# Nanobody design against rice phosphopantothenate--cysteine ligase 2

Target, phosphopantothenate--cysteine ligase 2 from Oryza sativa subsp. japonica: MAADPTTGGGEAESFFRAAPPLRDQDRVAGDLADFVARHSGSGGGGRLAGVVCVTSGGTTVPLEQRCVRYIDNFSSGQRGAASTEYFLKAGYAVIFIYRRGSKQPYCRFLPEDSFLDLFELGEESDIQVPESHAAVVKTAIRNYRKAIDEGLLLKLPFTTIFEYLQLLQMVGTAMNCLGRQGMFYLAAAVSDFYVPWESMAKHKIESASGPLNMQLNQVPKMLFILRKQWAPSAFCVSFKLETDPDILLQKAEAALRKYGMNVVVANELANYKDVVVMVTSNGRTTVRRPSKEDDVEEQLIDLLVEMHSEHIMQLNQDVHKLT

Starting nanobody (VHH): EVQLVESGGGVVQPGGSLRLSCAASGFTFSTYALYWYRQAAGIERELIASIWRGGSTNYVDSVKGRFTISRDNSENTMYLQMNSLRAEDTGLYYCATPYWLSGKYEDYWGQGTLVTVSS

Predicted structure:
């Protein structure tokens, strides 16, 4: 009996069974358990805004088990990194699942190919930050240190689709105990297809053999599994990117209903930094940045926090009924 | 195999003290958060205290100032020192941890130790 792709049960089980082991799985599991316990509300000391899992950057699909070659779903990670900064500002604890080498929270201003331009040598060879950058760097260090030292930011790196989905499974199941206080903000560019790990031994890539023929399997529908199995009460936000605005909104509304998302953030490719459309069961809300020097994510996160707060309050009413 | 075993329960008068222990085995104790729950008759289990792997602690208001949770990672043991006990503290006390096994987190529980506060 073939598994139904919309349920994802058999395909997801097969995917994880065939995946290479996640490096440092026990340490990651411990870090997650500690982070979630710290922020579960039993002793938060003050008002707890929520816990959000932000995914960022793009996955790779290895073509060889030693991964000399791969297919890349490129994303700089700008959306996820910026959004994490605004979630932290709003009082959230953040689990940041990110592609190695992608943009990082508080570090988005760093030059990619000219890192040393950020520094200069001062007297007696002291390392200094030029005055033109000093204020920005000081602010970034303070914000980063606060997030890390107060245990508000947990960073989990990935490169491959296998690592990404194993981390998402671990985080999803760890956050299940948070119920409605948990949010998923799934901004990563996730591959739709992959090469099964065992099949890579059969797909030796030789240029002298002529055209390369490869068979790719579909990645399981992990949004569906997250909503149905791992964290069914969480507030879930996903993203859609298209070139045609009419098709984009239709697909976003379909995804909202099909996967039970709370919000689908719709982006046009041509202007995704300037404007996004939040699609909910209550309609559509357009978010625009005031200028190119602003982040569209600031207002987007403010609105998501308000929606999530309402989502949480519904749980509190249900808990009173059970007493 | 993951095991949590509670001990130290008993009968005590109001105002008295008890110290509960939770001995753990079968997992890397030092890397996981640990919890104490209690369950009075006819009521669902209530989380009362937690201790994170870095030693930070949290308590529900009804036990703050009276109960102290601690851990000894060298002995794989968590403790609950209960002082100024009241009749409403009577119940079955469980230790618990969420542990990652075979593709999911599961809550692992001890079998409980009974605390009775009565004159």
């Amino acid at each position: 009996m073939a598994a139904d792709p919309t349920t994802g049960g058999g395909e997801a089980e097969s995917f994880f069974r065939a995946a290479p082991p996640l490096r440092d799985q026990d340490r990651v599991a411990g870090d997650l358990a500690d982070f979630v316990a710290r922020h579960s509300g039993s002793g938060g000391g003050g008002r707890l805004a929520g816990v959000v899992c932000v995914t960022s950057g793009g996955t790779t699909v290895p073509l060889e088990q030693r991964c000399v070659r791969y297919i890349d779903n490129f994303s700089s990670g700008q959306r996820g990194a910026a959004s994490t900064e605004y979630f932290l500002k709003a009082g959230y604890a953040v689990i940041f699942i990110y592609r190695r080498g992608s943009k990082q929270p508080y570090c988005r201003f760093l030059p990619e190919d000219s890192f040393l331009d950020l520094f200069e040598l001062g007297e007696e060879s002291d390392i200094q930050v030029p005055e033109s950058h000093a204020a920005v760097v000081k602010t970034a260090i303070r914000n980063y240190r606060k997030a890390i030292d107060e245990g508000l930011l947990l960073k989990l790196p990935f490169t491959t689709i296998f690592e990404y989905l194993q981390l998402l499974q671990m985080v999803g199941t760890a956050m299940n105990c948070l119920g409605r206080q948990g949010m998923f903000y799934l901004a990563a560019a996730v591959s739709d297809f992959y090469v099964p790990w065992e099949s890579m031994a059969k797909h030796k890539i030789e240029s002298a053999s002529g055209p390369l023929n490869m068979q790719l399997n579909q990645v399981p529908k992990m949004l569906f599994i997250l909503r149905k199995q791992w964290a069914p009460s969480a507030f879930c936000v996903s993203f859609k990117l298209e070139t045609d605005p009419d098709i984009l909104l239709q697909k976003a509304e379909a995804a909202l209903r099909k996967y039970g998302m709370n919000v689908v953030v719709a982006n046009e490719l041509a202007n995704y930094k300037d404007v996004v459309v939040m699609v909910t069961s209550n309609g559509r809300t357009t978010v625009r940045r005031p200028s190119k020097e602003d982040d569209v994510e600031e207002q987007l996160i403010d609105l998501l926090v308000e929606m999530h707060s309402e989502h949480i309050m519904q749980l509190n009413q249900d808990v009173h009924k059970l007493t | 195999e993951v095991q949590l075993v509670e001990s130290g329960g008993g009968v005590v008068q109001p105002g008295g003290s008890l110290r509960l222990s939770c001995a753990a085995s079968g997992f890397t104790f030092s890397t996981y958060a640990l919890y104490w729950y209690r369950q009075a008759a006819g009521i669902e289990r209530e989380l009362i205290a937690s201790i994170w792997r870095g030693g930070s602690t949290n308590y529900v208001d009804s036990v703050k100032g009276r109960f102290t949770i601690s851990r000894d990672n060298s002995e794989n043991t968590m403790y609950l020192q209960m002082n100024s006990l009241r009749a409403e503290d009577t119940g079955l006390y469980y230790c618990a941890t969420p542990y990652w096994l075979s593709g999911k987190y599961e809550d692992y529980w001890g079998q409980g130790t009974l605390v009775t506060v009565s004159s």

The site comprises two helical stretches of the target, Gln25 to Arg38 and Gln169 to Ala174, plus the loop residue Ser40. Numbering runs sequentially along each chain, with no antibody scheme. All structures and binding effects come from evaluating modelled interfaces, and none is measured.

Each mutant makes swaps in the baseline, the best binder so far. The first baseline is the starting nanobody, which has no reliable pose on the target.

1. Following Trp52Tyr and Gly54Ser, the binder is predicted to bind as poorly as before. Both swaps lie in CDR2. Neither design settles on the target, so there are no contacts to compare, and the baseline stays.

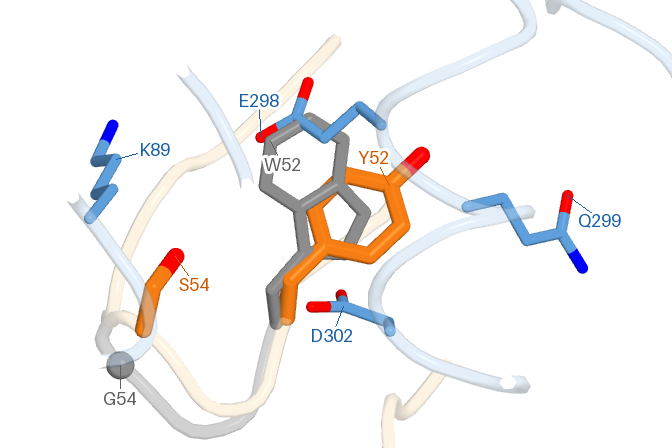
Trp52Tyr and Gly54Ser in overlaid binders, with old side chains gray, new ones orange and target Lys89, Glu298, Gln299 and Asp302 blue. These views use one predicted model apiece and draw its polar contacts as dashes; the text counts only contacts that most of the models share.

2. If Trp52Tyr and Asp107Tyr are introduced, predicted binding stays just as poor. Pairing the CDR2 tyrosine with another in CDR3 still leaves the placement uncertain, and neither swap is kept.

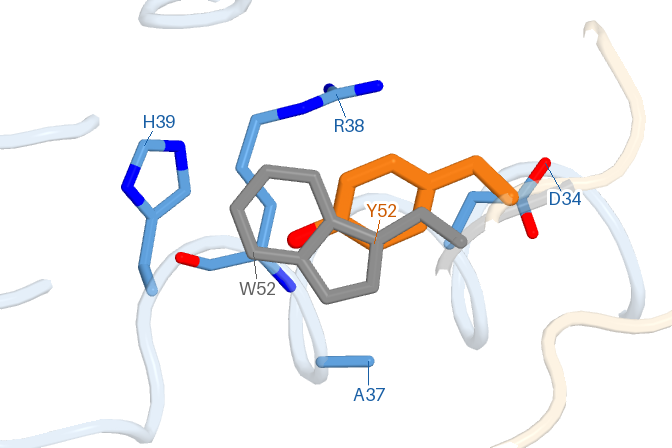
Trp52Tyr with target Asp34, Ala37, Arg38 and His39.

3. Carrying Ala33Gly and Trp52Tyr, the binder is predicted to bind far better than the baseline. A defined pose appears: the backbone of Gly33 in CDR1 hydrogen-bonds to target Asp34, and binder Tyr52 lies against target Asp34 and Arg38. Trp52Tyr brings no gain with its earlier partners, which suggests that position 33 matters, alone or together with it. Both swaps are kept.

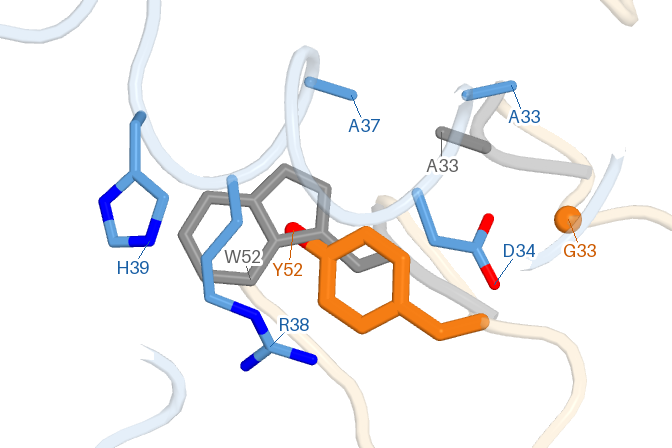
Ala33Gly and Trp52Tyr with target Ala33, Asp34, Ala37, Arg38 and His39.

4. With Thr31Arg and Ser102Glu included, the binder is expected to fall far short of the baseline. Beforehand, Thr31 in CDR1 only grazes target Asp26 and Gly30, and Ser102 in CDR3 has no lasting contact. The mutant loses its defined pose, which such slight contacts do not explain. The baseline stays.

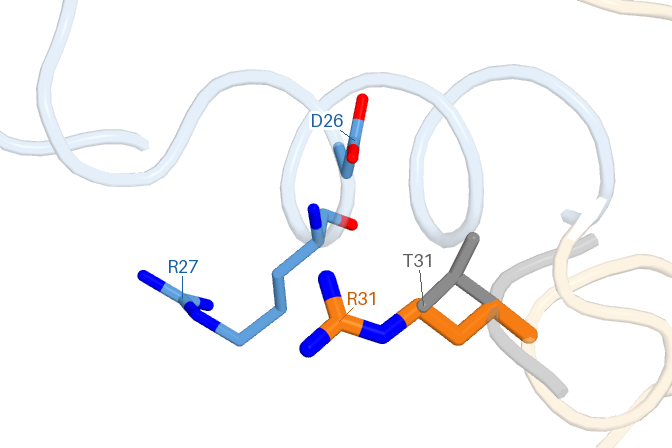
Thr31Arg with target Asp26 and Arg27.

5. With Gly33Ala and Ser56Glu in place, the modelled binder engages the target far worse than the baseline does. The pose becomes uncertain, and with it the backbone bond from binder Gly33 to target Asp34. Ser56 in CDR2 only brushes target Arg38 before the swap. The return of alanine is a plausible cause, given the first two mutants, but it is not tested alone. Both swaps are dropped.

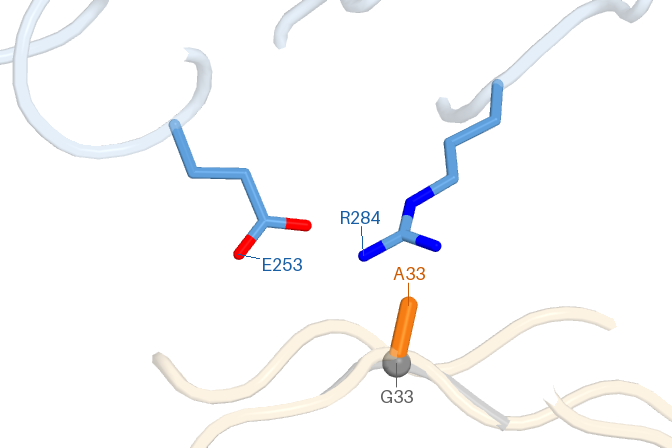
Gly33Ala in overlaid binders, with target Glu253 and Arg284.

6. From what the model says, Gly33Val, Gly54Lys and Asn58Lys likely enhance binding greatly. Binder Val33 trades glycine's backbone bond for packing against target Asp34 and Ala37, so a simple lack of room cannot explain the alanine results. In CDR2, two previously idle positions reach the target: Lys54 hydrogen-bonds to the backbone of target Ile148, and Lys58 skims target Ala37, Arg38 and Ser40. Elsewhere, binder Thr28 gains hydrogen bonds to target Asp26, while binder Tyr35 loses its bond to target Asp34. No single swap can be credited, and all three enter the baseline.

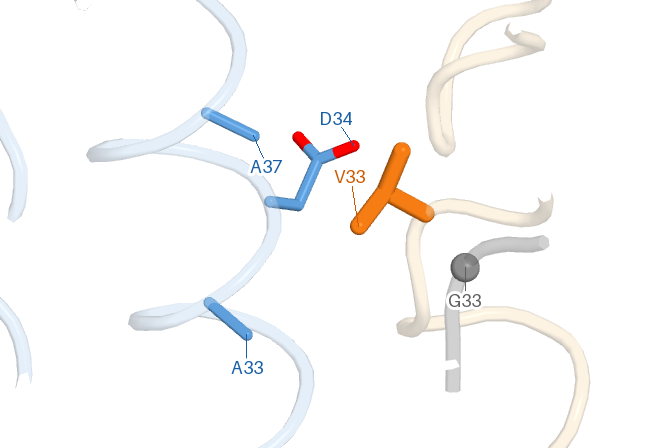
Gly33Val with target Ala33, Asp34 and Ala37.

7. Following Ser30Asp, Thr31Arg, Gly55Glu, Leu101Thr and Ser102Glu, the binder is predicted to bind slightly more strongly. Of these positions, only 31 touches the target steadily. Its threonine rests on target Gly30 and Asp31, whereas arginine forms a salt bridge with that aspartate and packs against target Arg27 and Gly30. Repulsion between the two arginines may limit the gain. All five swaps are kept, including the pair from mutant 4, whose effect evidently depends on the surrounding sequence.

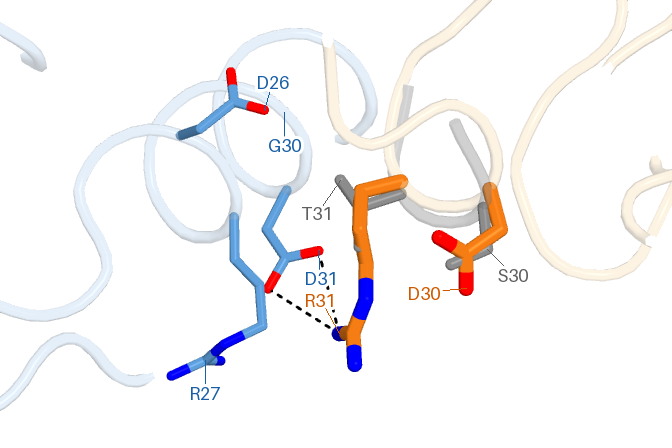
Thr31Arg and Ser30Asp with target Asp26, Arg27, Gly30 and Asp31.

8. If Tyr32Arg, Tyr35Met, Tyr52Asp, Arg53Asn and Tyr105Ile are introduced, predicted binding weakens sharply. No reliable pose remains. In the baseline, binder Tyr32 hydrogen-bonds to target Asp26, binder Arg53 forms a salt bridge with target Asp31, and Tyr105 in CDR3 covers target Ala29, Leu32, Ala33, Met170 and Ala174. Replacing binder Tyr52 also puts an acid where a ring meets target Asp34. Any of these changes could be costly, and none is kept.

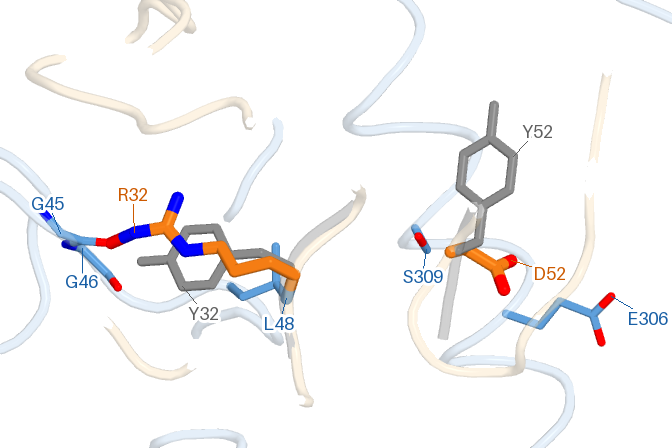
Tyr32Arg and Tyr52Asp in overlaid binders, with target Gly45, Gly46, Leu48, Glu306 and Ser309.

9. Carrying Lys54Glu, Glu55Lys and Thr97Val, the binder is computed to bind far worse than the baseline. None of the three positions holds a steady contact in the baseline, where binder Lys54 no longer bonds to target Ile148. The mutant cannot be placed reliably, and the contacts do not show why. It is set aside.

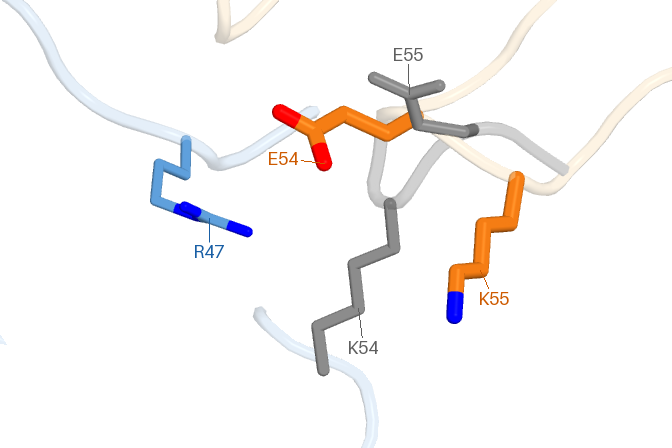
Lys54Glu and Glu55Lys in overlaid binders, with target Arg47.

10. As long as Tyr35Gln, Arg53Tyr and Tyr105Met are included, the binder is expected to underperform the baseline by a wide margin. Binder Tyr53 retains a backbone bond to target Asp34 but loses the salt bridge to target Asp31. Binder Met105 keeps most of the nonpolar packing and gains a backbone bond to target Thr173, yet loses contact with target Met170 and the hydrogen bond to the backbone of target Ala29. Binder position 35 stays marginal, and binder Thr28 lets go of target Asp26. The lost polar contacts probably outweigh the new ones, and the baseline stays.

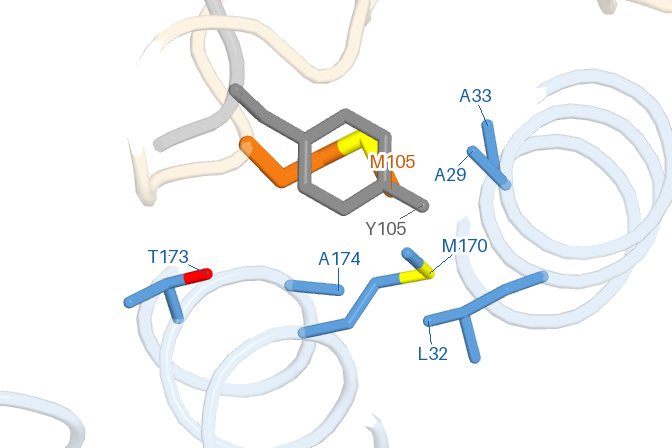
Tyr105Met with target Ala29, Leu32, Ala33, Met170, Thr173 and Ala174.

11. With Asp30Ser, Lys54Glu, Glu55Lys, Thr101Lys and Lys104Thr in place, the binder is predicted to engage the target better than the baseline does. Where lysine has no stable partner, binder Glu54 forms a salt bridge with target Arg38, a plausible source of the gain despite the like charge of target Asp34 nearby. Binder position 104 still only grazes target Thr173, and the other three make no lasting contact. Both CDR2 swaps also occur in mutant 9, so either Thr97Val does the harm there or the other swaps compensate here. All five are carried forward.

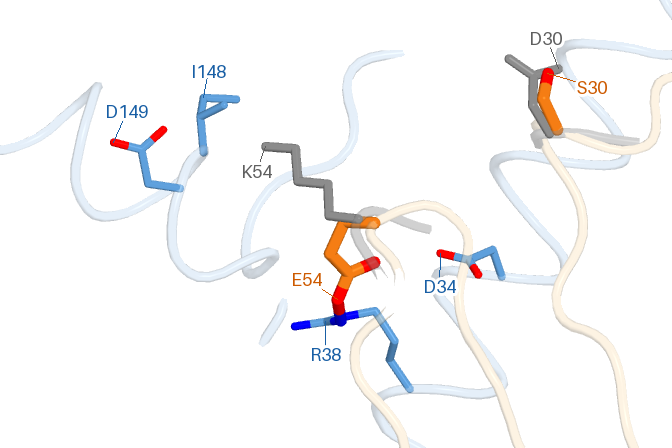
Lys54Glu and Asp30Ser with target Asp34, Arg38, Ile148 and Asp149.

12. From what the model says, Arg31Asp, Tyr32Phe and Tyr105Phe likely diminish binding greatly. The binder's new aspartate still touches target Arg27, but the salt bridge to target Asp31 is gone. Both phenylalanines keep most or all of their packing but, lacking hydroxyls, lose the hydrogen bonds to target Asp26 and Ala29. Binder Thr28 also releases target Asp26, although binder Tyr99 picks it up. Packing alone appears insufficient, though the three effects cannot be separated. The baseline stays.

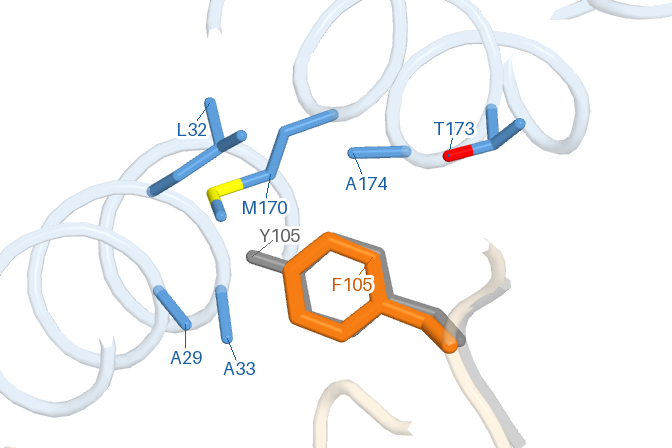
Tyr105Phe with target Ala29, Leu32, Ala33, Met170, Thr173 and Ala174.

13. Following Trp100Val, the binder is predicted to bind far more weakly. This CDR3 tryptophan spans both helices, touching target Gln25, Ala29, Gln169, Met170 and Thr173. With valine the pose is no longer defined, probably because the side chain is too small to cover that surface. As the only swap, it accounts for the loss, and tryptophan is retained.

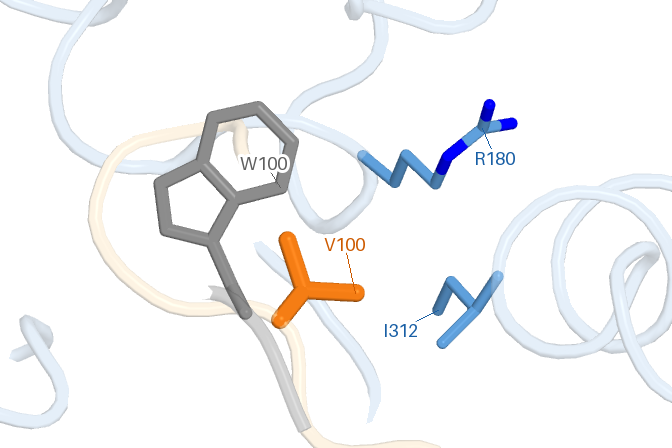
Trp100Val in overlaid binders, with target Arg180 and Ile312.

14. If Ser30Asp, Thr104Glu and Tyr105Trp are introduced, predicted binding probably weakens. Binder Trp105 covers the same patch as tyrosine and hydrogen-bonds to target Thr173 and the backbone of target Met170, but gives up the bond to target Ala29. Binder position 104 loses its light touch on target Thr173, and position 30 stays idle. These contacts do not clearly explain a decline. The swaps are not kept.

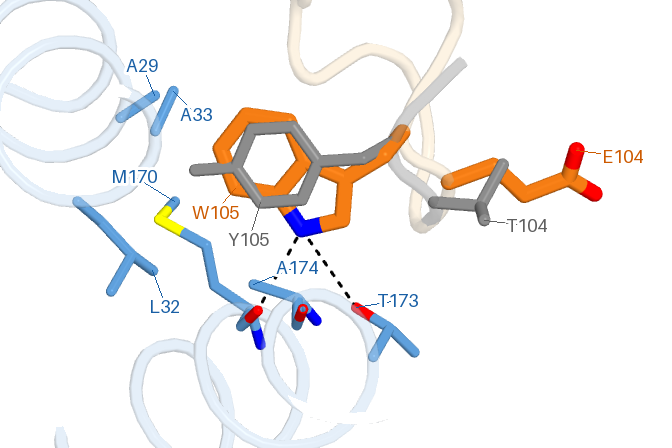
Tyr105Trp and Thr104Glu with target Ala29, Leu32, Ala33, Met170, Thr173 and Ala174.

The best design is mutant 11, which has a confidently modelled interface and is predicted to bind far better than the start: EVQLVESGGGVVQPGGSLRLSCAASGFTFSRYVLYWYRQAAGIERELIASIYREKSTKYVDSVKGRFTISRDNSENTMYLQMNSLRAEDTGLYYCATPYWKEGTYEDYWGQGTLVTVSS

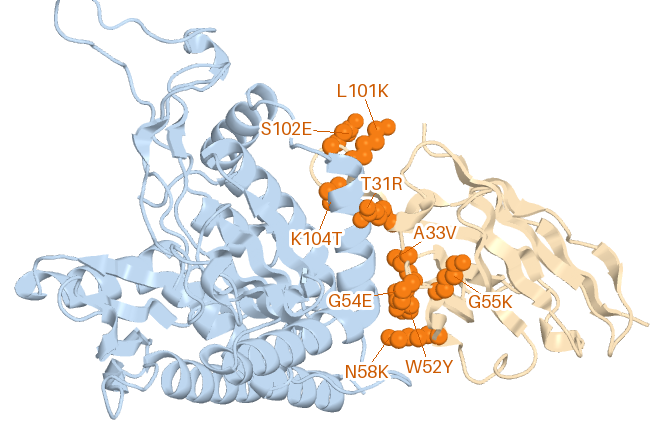
The final complex, with the target pale blue, the binder pale orange and side chains that differ from the start as orange spheres.

The predictions favor large aromatics in CDR3 across the two target helices: tryptophan at 100, and tyrosine at 105, which combines nonpolar packing with a bond to the backbone of target Ala29. Along the first helix, they favor valine at binder position 33 and tyrosine at 52 for packing against target Asp34 and Ala37.

They also favor partners for that helix's charges. Binder Thr28 and Tyr32 offer hydrogen bonds to target Asp26, binder Arg31 and Arg53 pair with target Asp31, and binder Glu54, Ser56 and Lys58 engage target Arg38. The changes to avoid are shrinking binder Trp100 and, judging from combined swaps, restoring alanine at 33, removing the arginines at 31 and 53, or replacing the tyrosines at 32 and 105.